Interviewer: Let's open on the chemical problem. The target is an anti-sigma factor antagonist from Thiorhodovibrio, possibly just one domain of it, and the binder is a 72-residue minibinder. What does this site ask of a partner?
Target sequence: MMPSNGQHLDRNTNSMDILVEKQSDALVFVIKGRLDGSTAPRLQEQLISQLAAAPVVILDCAALDYISSAGLRVLLLATKECKKAKRPFGICNLQNEVQEVFKMSGFSSIIGIFDSREQALEKLVPPA
Starting binder: SDEMLKEFIIDLLDKLPGPGEFLKEAVLLMNEEQQEYFIKRMKKFIKKQGLDKQLKKFKKFEKEFDEFMKKQ

Computed backbone of the complex, before any changes:
Amino acid sequence: MMPSNGQHLDRNTNSMDILVEKQSDALVFVIKGRLDGSTAPRLQEQLISQLAAAPVVILDCAALDYISSAGLRVLLLATKECKKAKRPFGICNLQNEVQEVFKMSGFSSIIGIFDSREQALEKLVPPA
Amino acid sequence: SDEMLKEFIIDLLDKLPGPGEFLKEAVLLMNEEQQEYFIKRMKKFIKKQGLDKQLKKFKKFEKEFDEFMKKQ
């Protein structure tokens, strides 16, 4: 009963991959697959744990195929935590359908969204 | 197409009032002009999609949000 909450039976966590890269003074989370109720907790854990230490955090969503309200909730939390810490946070490379979710939900007005990783780095990372 | 957006809206609003605090927190990060635009656009889309139950839930959210803002 209790062990079934765990690891392997959460099959949809394997529908999302996260690669963390350091580029300039930014920590870039490369997200692949689906950000939904089954995968959102893993992103939340990895992302929130890094927000205190990383000067700039960028999510690269070029391979992100789907987002649910649970996924957006994680991004809202990251936005609020970065605002509180006075650290930039942004998202880049959204695919068209996912971008429409951000626009319709109003999240595009509260989350920094950039067309490319290069644009995000230019805007969010201070000049040397 | 609107399929992912419709699915997202159903997902979001079927969980109200459960995610009501979440949606309120998101809207509070917007300025007043953005809030008005968001609420108007969301209602229009939900109505256009024929999502009557979700429209009722969203209108209840709007009313509760307006009451909350009067107390600020």

Designer: It asks for grease and polarity side by side. The target's L72, L76, V98, V101, M104, F107 and I110 form an oily surface, but serines S68, S69, S105, S108 and S109 interrupt it, and charges surround it: R73, K80, K83 and K103 on one hand, E97 and E100 on the other. A binder has to cover the oily part without stranding polar groups.

The starting binder does this with three helices. In helix 1, M4, L5 and F8 cover target residues from Y66 to M104, while D11 hydrogen-bonds to S69. In helix 2, F22, A26 and L29 pack around the target's L76, and E25 forms a salt bridge with K80. In helix 3, F38, R41 and F45 lie along S105, K103 and M104. One caution: the structures and every verdict on binding here come from computation, not from experiment.

Interviewer: Take L12M/F22Y/F38Y/F45L first. Could this mutant weaken the interaction with the target?

Designer: Yes, it is predicted to be weaker, so the starting binder remains the best design so far. M12 still packs on the target's S69 and L45 still packs on M104. At position 22 in helix 2, F22 touches L72, R73, L76 and F107, whereas Y22 keeps R73 and L76, gains S69 and loses L72 and F107. Y38, in helix 3, keeps S105 and adds F107. Tyrosine's hydroxyl may suit the oily pocket around F22 poorly, but four swaps came together and none can be singled out.

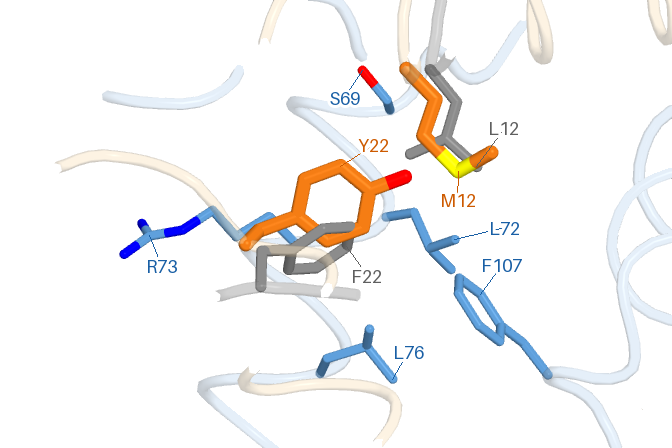
Close-up of F22Y and L12M, with the old side chains in gray, the new ones in orange and the target's S69, L72, R73, L76 and F107 in blue. These views use one predicted model apiece and draw its polar contacts as dashes; the text goes by what most predictions agree on, which may be fewer bonds.

Interviewer: Next, F38H alone, in the middle of helix 3. Is its effect on affinity positive, negative or null?

Designer: Positive, by prediction, and plainly so. F38 only packs on the target's S105. H38 packs on G106 instead, and its side chain hydrogen-bonds to S109 and to the backbone of K103. The binder's R41 also gains a salt bridge with the target's E100. A likely reason is that a polar ring suits this serine-rich edge better than a purely oily one. F38H is carried forward in the new best design so far.

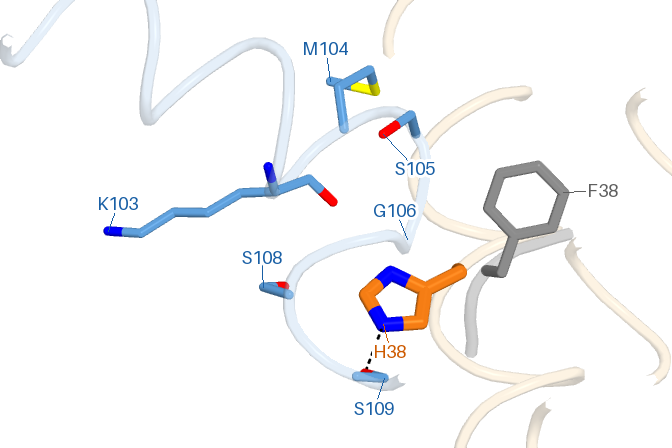
Close-up of F38H beside the target's K103, M104, S105, G106, S108 and S109.

Interviewer: On that background, evaluate the effect of M4Q/L12M/L29F/M30R on the affinity of the binder for the target.

Designer: Affinity is predicted to decrease, by a large margin, and the best design so far stands. Near the start of helix 1, M4 packs on the target's Y66, E97, V98 and V101. Q4 gains hydrogen bonds to E97 and to the backbone of D65 and I67, but no longer covers the two valines. F29 reaches more of the target than L29 did, adding L76, K80 and K83, and R30, in the loop after helix 2, hydrogen-bonds to the backbone of S105 and G106. M12 stays on S69. Elsewhere, H38 loses its bond to S109. New polar contacts may not repay lost oily cover, though the group can't be untangled.

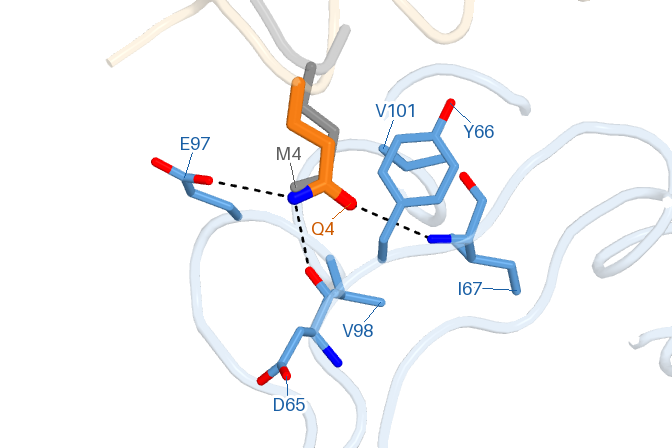
Close-up of M4Q with the target's D65, Y66, I67, E97, V98 and V101.

Interviewer: Now L13F, late in helix 1. Is this mutant a weaker or stronger partner for the target?

Designer: Apparently neither; the computed difference is negligible and the swap isn't kept. Neither L13 nor F13 has a steady contact with the target. The only change listed is that the binder's F22 now also packs on the target's F107. With both side chains oily and away from the interface, little difference is unsurprising.

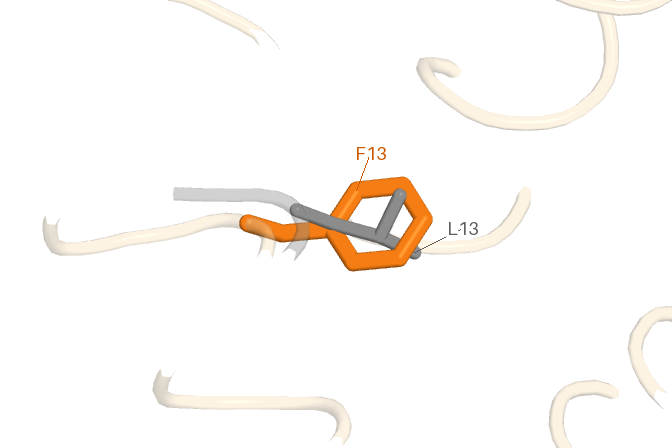
Close-up of L13F, with no target residue close enough to be drawn.

Interviewer: Would you tell me how binding shifts, if at all, with L5E/L12F/F22W/E25A?

Designer: It is predicted to shift downward, and far, leaving the best design so far in place. The model gives no reliable placement for this mutant, so its new contacts can't be read. What is at stake is clear: L5 packs on the target's E100, V101 and M104, L12 on S69, F22 on L72, R73 and L76, and E25 pairs with K80. E5 would put a negative charge where the target already has E100, and A25 can't form a salt bridge. Those are plausible costs, not separately tested ones.

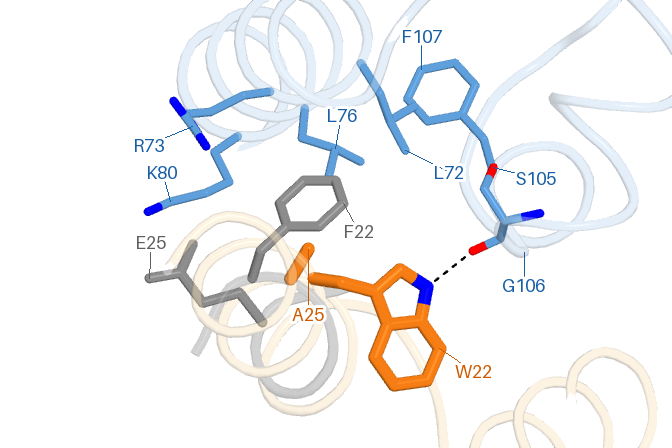
Close-up of F22W and E25A with the target's L72, R73, L76, K80, S105, G106 and F107.

Interviewer: R41L removes a charge from helix 3. Could it weaken the interaction with the target?

Designer: Unlikely; binding is predicted to stay about the same, and R41 is retained. That is instructive, because R41 has a salt bridge with the target's E100, a hydrogen bond to the backbone of K103 and packing on M104, while L41 keeps only the packing. Those polar contacts seem to add little on this background, perhaps because leucine suits M104 well enough.

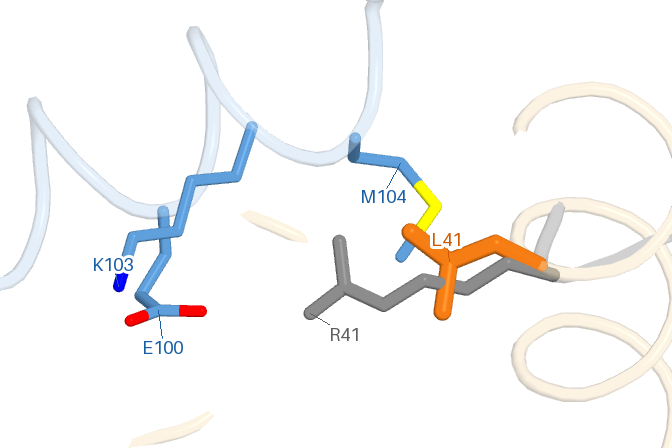
Close-up of R41L with the target's E100, K103 and M104.

Interviewer: And M4K/L12N/E25M/H38K: is the effect on affinity positive, negative or null?

Designer: Negative, and strongly so in the prediction; nothing is carried forward. Again there is no trustworthy pose for the mutant. The old contacts at risk are M4 on the target's Y66, E97, V98 and V101, L12 on S69, the salt bridge from E25 to K80, and H38's bonds to S109 and the backbone of K103. K4 and N12 replace oily side chains with polar ones, and M25 gives up a charge opposite a lysine. Any of these could hurt, and the group doesn't say which does.

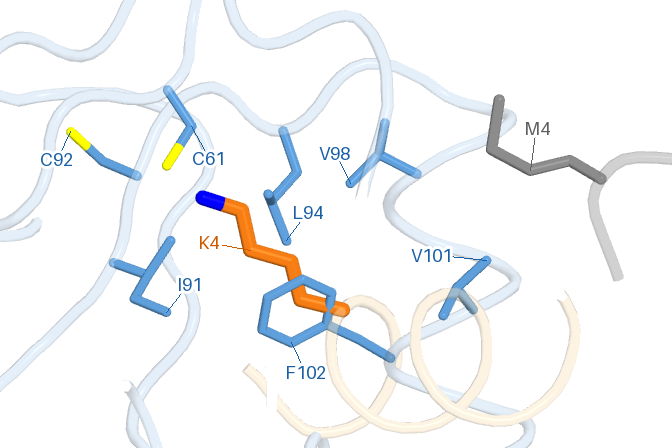
Close-up of M4K, the mutant laid onto the earlier design's pose, with the target's C61, I91, C92, L94, V98, V101 and F102.

Interviewer: Evaluate the effect of L12Y, by itself in helix 1, on the affinity of the binder for the target.

Designer: Affinity is predicted to decrease plainly, so L12 stays. The contacts hardly explain it: L12 and Y12 both pack on the target's S69, and the binder's R41 even gains packing on K103. Tyrosine is larger and carries a hydroxyl, so a poorer fit is possible, but that is only an inference.

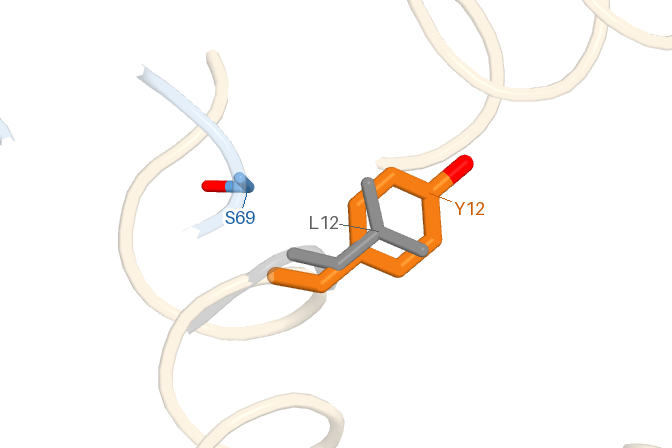
Close-up of L12Y at the target's S69.

Interviewer: Is the F22D/L29Y/H38Q/M42V mutant a weaker or stronger partner for the target?

Designer: Weaker, it appears, by a large predicted margin, and the best design so far is unchanged. The mutant has no dependable pose. In helix 2, F22 packs on the target's L72, R73 and L76, and L29 on I110. In helix 3, H38 bonds to S109 and the backbone of K103, and M42 packs on M104. D22 would set a charge against an oily pocket, a likely penalty, but the other three swaps may contribute too.

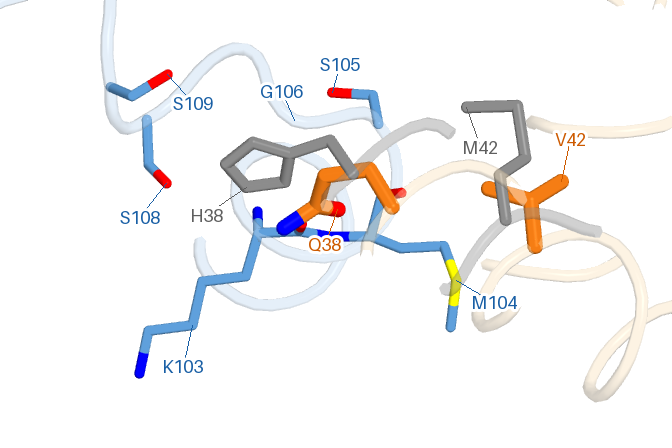
Close-up of H38Q and M42V with the target's K103, M104, S105, G106, S108 and S109.

Interviewer: How does binding shift, if at all, with E3K/L5A/L13F/F68Y?

Designer: It is predicted to shift upward, by a lot. All four swaps join F38H in the new best design so far. Oddly, positions 3, 13 and 68 have no steady target contact before or after, and A5 touches less than L5, keeping M104 but losing E100 and V101. The visible gain comes from an unchanged residue: L16, in the loop after helix 1, now packs on the target's S69, A70 and R73. Meanwhile, R41 loses its contacts with E100 and M104, and H38 its bond to the backbone of K103. L13F alone made little difference earlier, so the benefit may lie in the other swaps or in the combination; the contacts don't settle it.

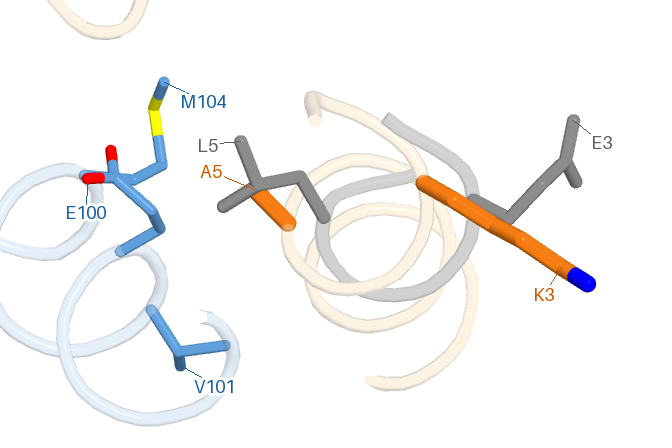
Close-up of L5A and E3K with the target's E100, V101 and M104.

Interviewer: So what about putting the leucine back, A5L? Could that weaken the interaction with the target?

Designer: Unlikely; it is predicted to stay similar, and A5 is kept. L5 regains the target's E100 and V101 alongside M104, but the binder's R41 lets go of K103 and M42 lets go of S105. The gains and losses may roughly cancel. It also suggests that L5A by itself doesn't account for the large gain just described.

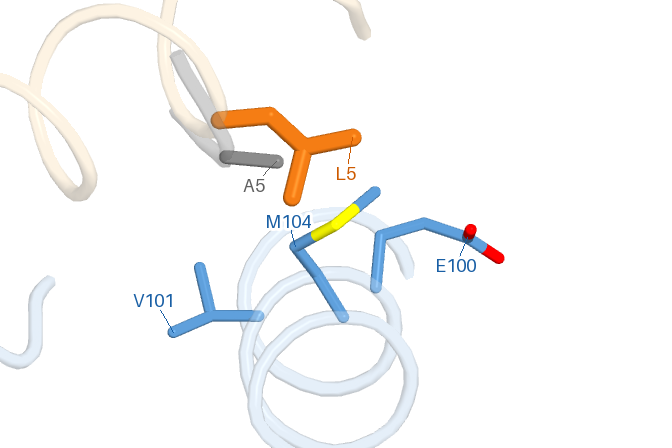
Close-up of A5L with the target's E100, V101 and M104.

Interviewer: L16Q/F22Y/R41K/M42L: positive, negative or null for affinity?

Designer: Negative, with a large predicted loss, so the best design so far holds. Q16 drops the target's S69, keeping A70 and R73. Y22 keeps R73 and L76 but loses L72 and F107. K41 scarcely meets K103 and lacks R41's hydrogen bond to its backbone, and L42 keeps M104 but not S105. Every swap trims a contact, and two put polar groups in place of oily surface, which may be the larger cost. The shares can't be divided.

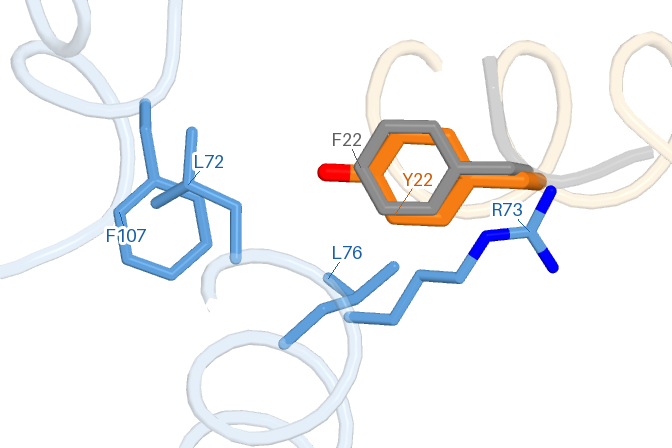
Close-up of F22Y with the target's L72, R73, L76 and F107.

Interviewer: Evaluate the effect of P17I, in the loop between helices 1 and 2, on the affinity of the binder for the target.

Designer: Affinity is predicted to decrease sharply, and P17 stays. P17 itself only grazes the target's R73, and I17 has no steady contact. The damage shows next door, where L16 loses S69, A70 and R73 altogether. Proline is unusually rigid, so it may help hold the loop in a shape that presents L16.

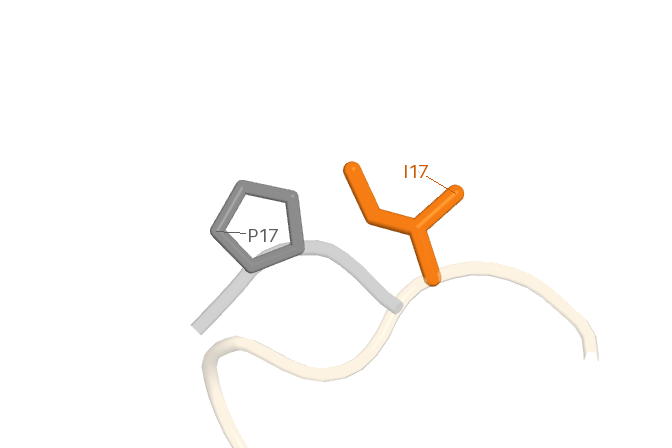
Close-up of P17I, the old binder laid onto the new pose, with no target residue close enough to be drawn.

Interviewer: Is A5D/D11Q/F22Y/H38Y a weaker or stronger partner for the target?

Designer: Weaker, it appears, and by a wide computed margin; none of it is kept. D5 sits near the target's E100, like charge facing like, which is a probable cost. Q11 hydrogen-bonds to Y66 and the backbone of S69 but gives up D11's bond to the S69 side chain. Y22 bonds to the backbone of S105 while losing R73 and F107. Y38 bonds to the backbone of M104 but loses S109. M4 also lets go of Y66 and V98. With so much moving at once, no swap can be blamed alone.

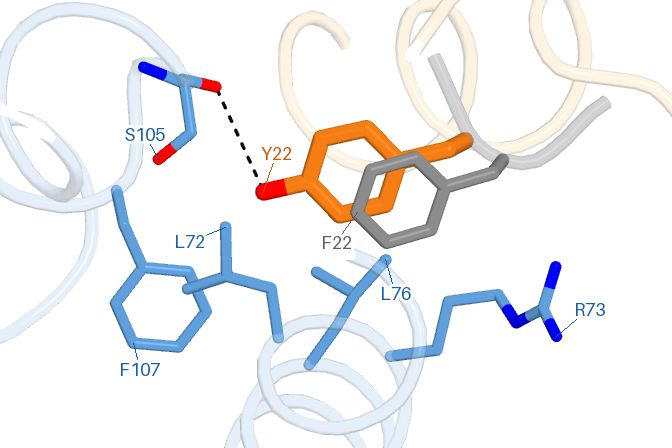
Close-up of F22Y with the target's L72, R73, L76, S105 and F107.

Interviewer: L12Y comes up again, now on the newer background. How does binding shift, if at all?

Designer: Downward, according to the prediction, and this time far. L12 stays. Y12 still packs on the target's S69, but L16 loses A70 and R73, and F22 loses F107. The bulkier, more polar side chain may disturb its neighbors rather than its own contact.

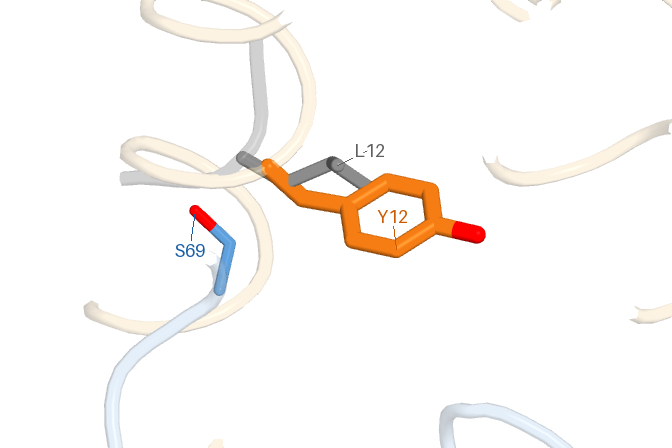
Close-up of L12Y on the newer background, at the target's S69.

Interviewer: Could F8Y/I9L/D11E/Q34E weaken the interaction with the target?

Designer: Yes, it likely does, plainly though not drastically in the prediction, and the best design so far remains. Y8 trades the target's S68 for M104 and keeps S69, L72, V101 and S105. L9 keeps M104, and E34, like Q34, only grazes S109. E11 bonds to S68 and the backbone of S69, no longer to the S69 side chain. The binder's E7 gains a bond to Y66, but L12 loses S69, F22 loses F107 and H38 loses its bond to S109. Those losses may outweigh the gains; which swap causes them is unclear.

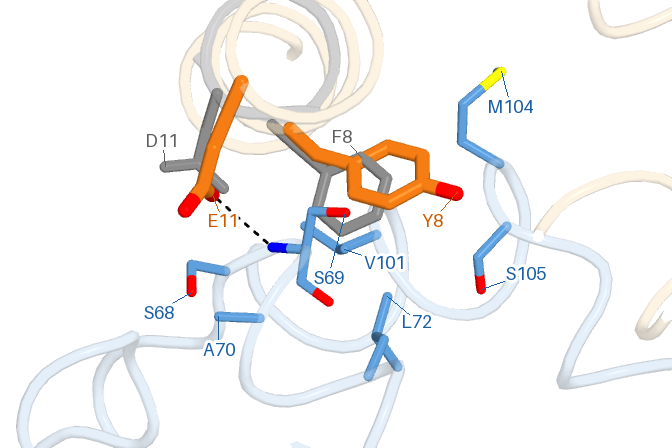
Close-up of F8Y and D11E with the target's S68, S69, A70, L72, V101, M104 and S105.

Interviewer: And L12N, on its own: positive, negative or null for affinity?

Designer: Negative, and strongly, by prediction. N12 scarcely meets the target's S69, where L12 packs. L16 loses S69 and A70, and F8 loses S68. New hydrogen bonds from S1 and the backbone of M4 to E97, and from E7 to Y66, don't appear to compensate. Asparagine is smaller and polar, so lost oily cover is a reasonable explanation. L12 stays.

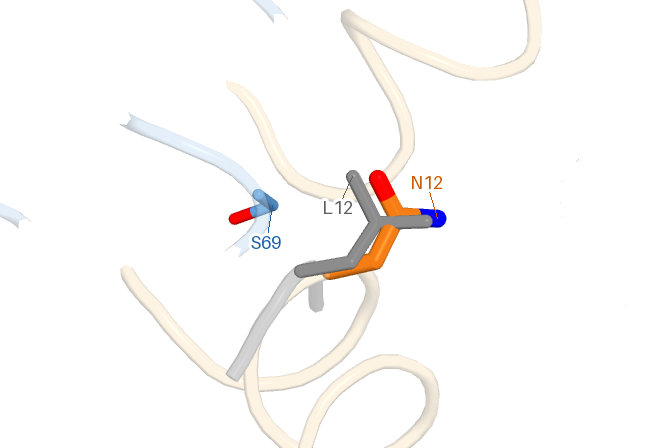
Close-up of L12N at the target's S69.

Interviewer: Which design stands at the end?

Designer: The one carrying E3K, L5A, L13F, F38H and F68Y, predicted to bind far better than the starting binder.
Final binder: SDKMAKEFIIDLFDKLPGPGEFLKEAVLLMNEEQQEYHIKRMKKFIKKQGLDKQLKKFKKFEKEFDEYMKKQ

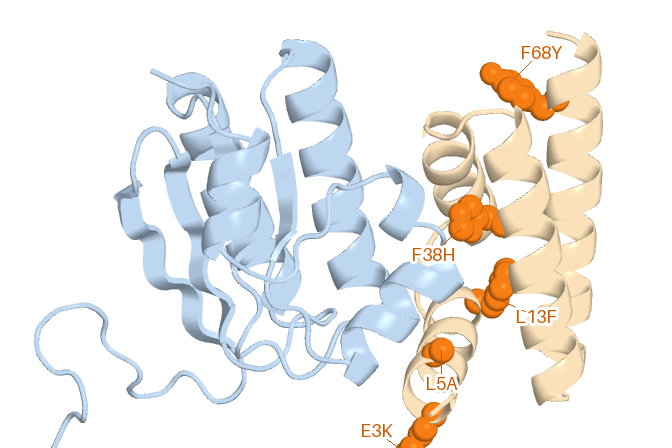
The whole final complex, target in pale blue and binder in pale orange, with the side chains that differ from the start shown as orange spheres.

Interviewer: What, then, does this target want from a binder?

Designer: The predictions favor an oily core with a few well-placed polar contacts. The clearest lesson is at position 12: leucine against the target's S69 is favored, since tyrosine and asparagine each lose on their own. P17 is favored too, apparently because it keeps L16 on S69, A70 and R73.

At position 38, histidine beats phenylalanine directly, meeting G106 and S109. Lysine, glutamine and tyrosine appear there only in losing groups.

Other advice is more tentative. Large oily side chains look right at M4, for Y66, V98 and V101, and at F22, for L72, L76 and F107; every replacement at either position sits in a losing group. The same goes for keeping F8 on L72 and V101, D11 on S69, and E25 opposite K80. Position 5 accepts alanine or leucine about equally, but an acid there risks facing E100. R41 looks replaceable by leucine, at least on the earlier background.

What to avoid, then, is polar or charged groups over the oily patch, and trusting a new hydrogen bond to repay lost packing. And some of the largest predicted gain remains unexplained by contacts, so residues away from the interface deserve attention too.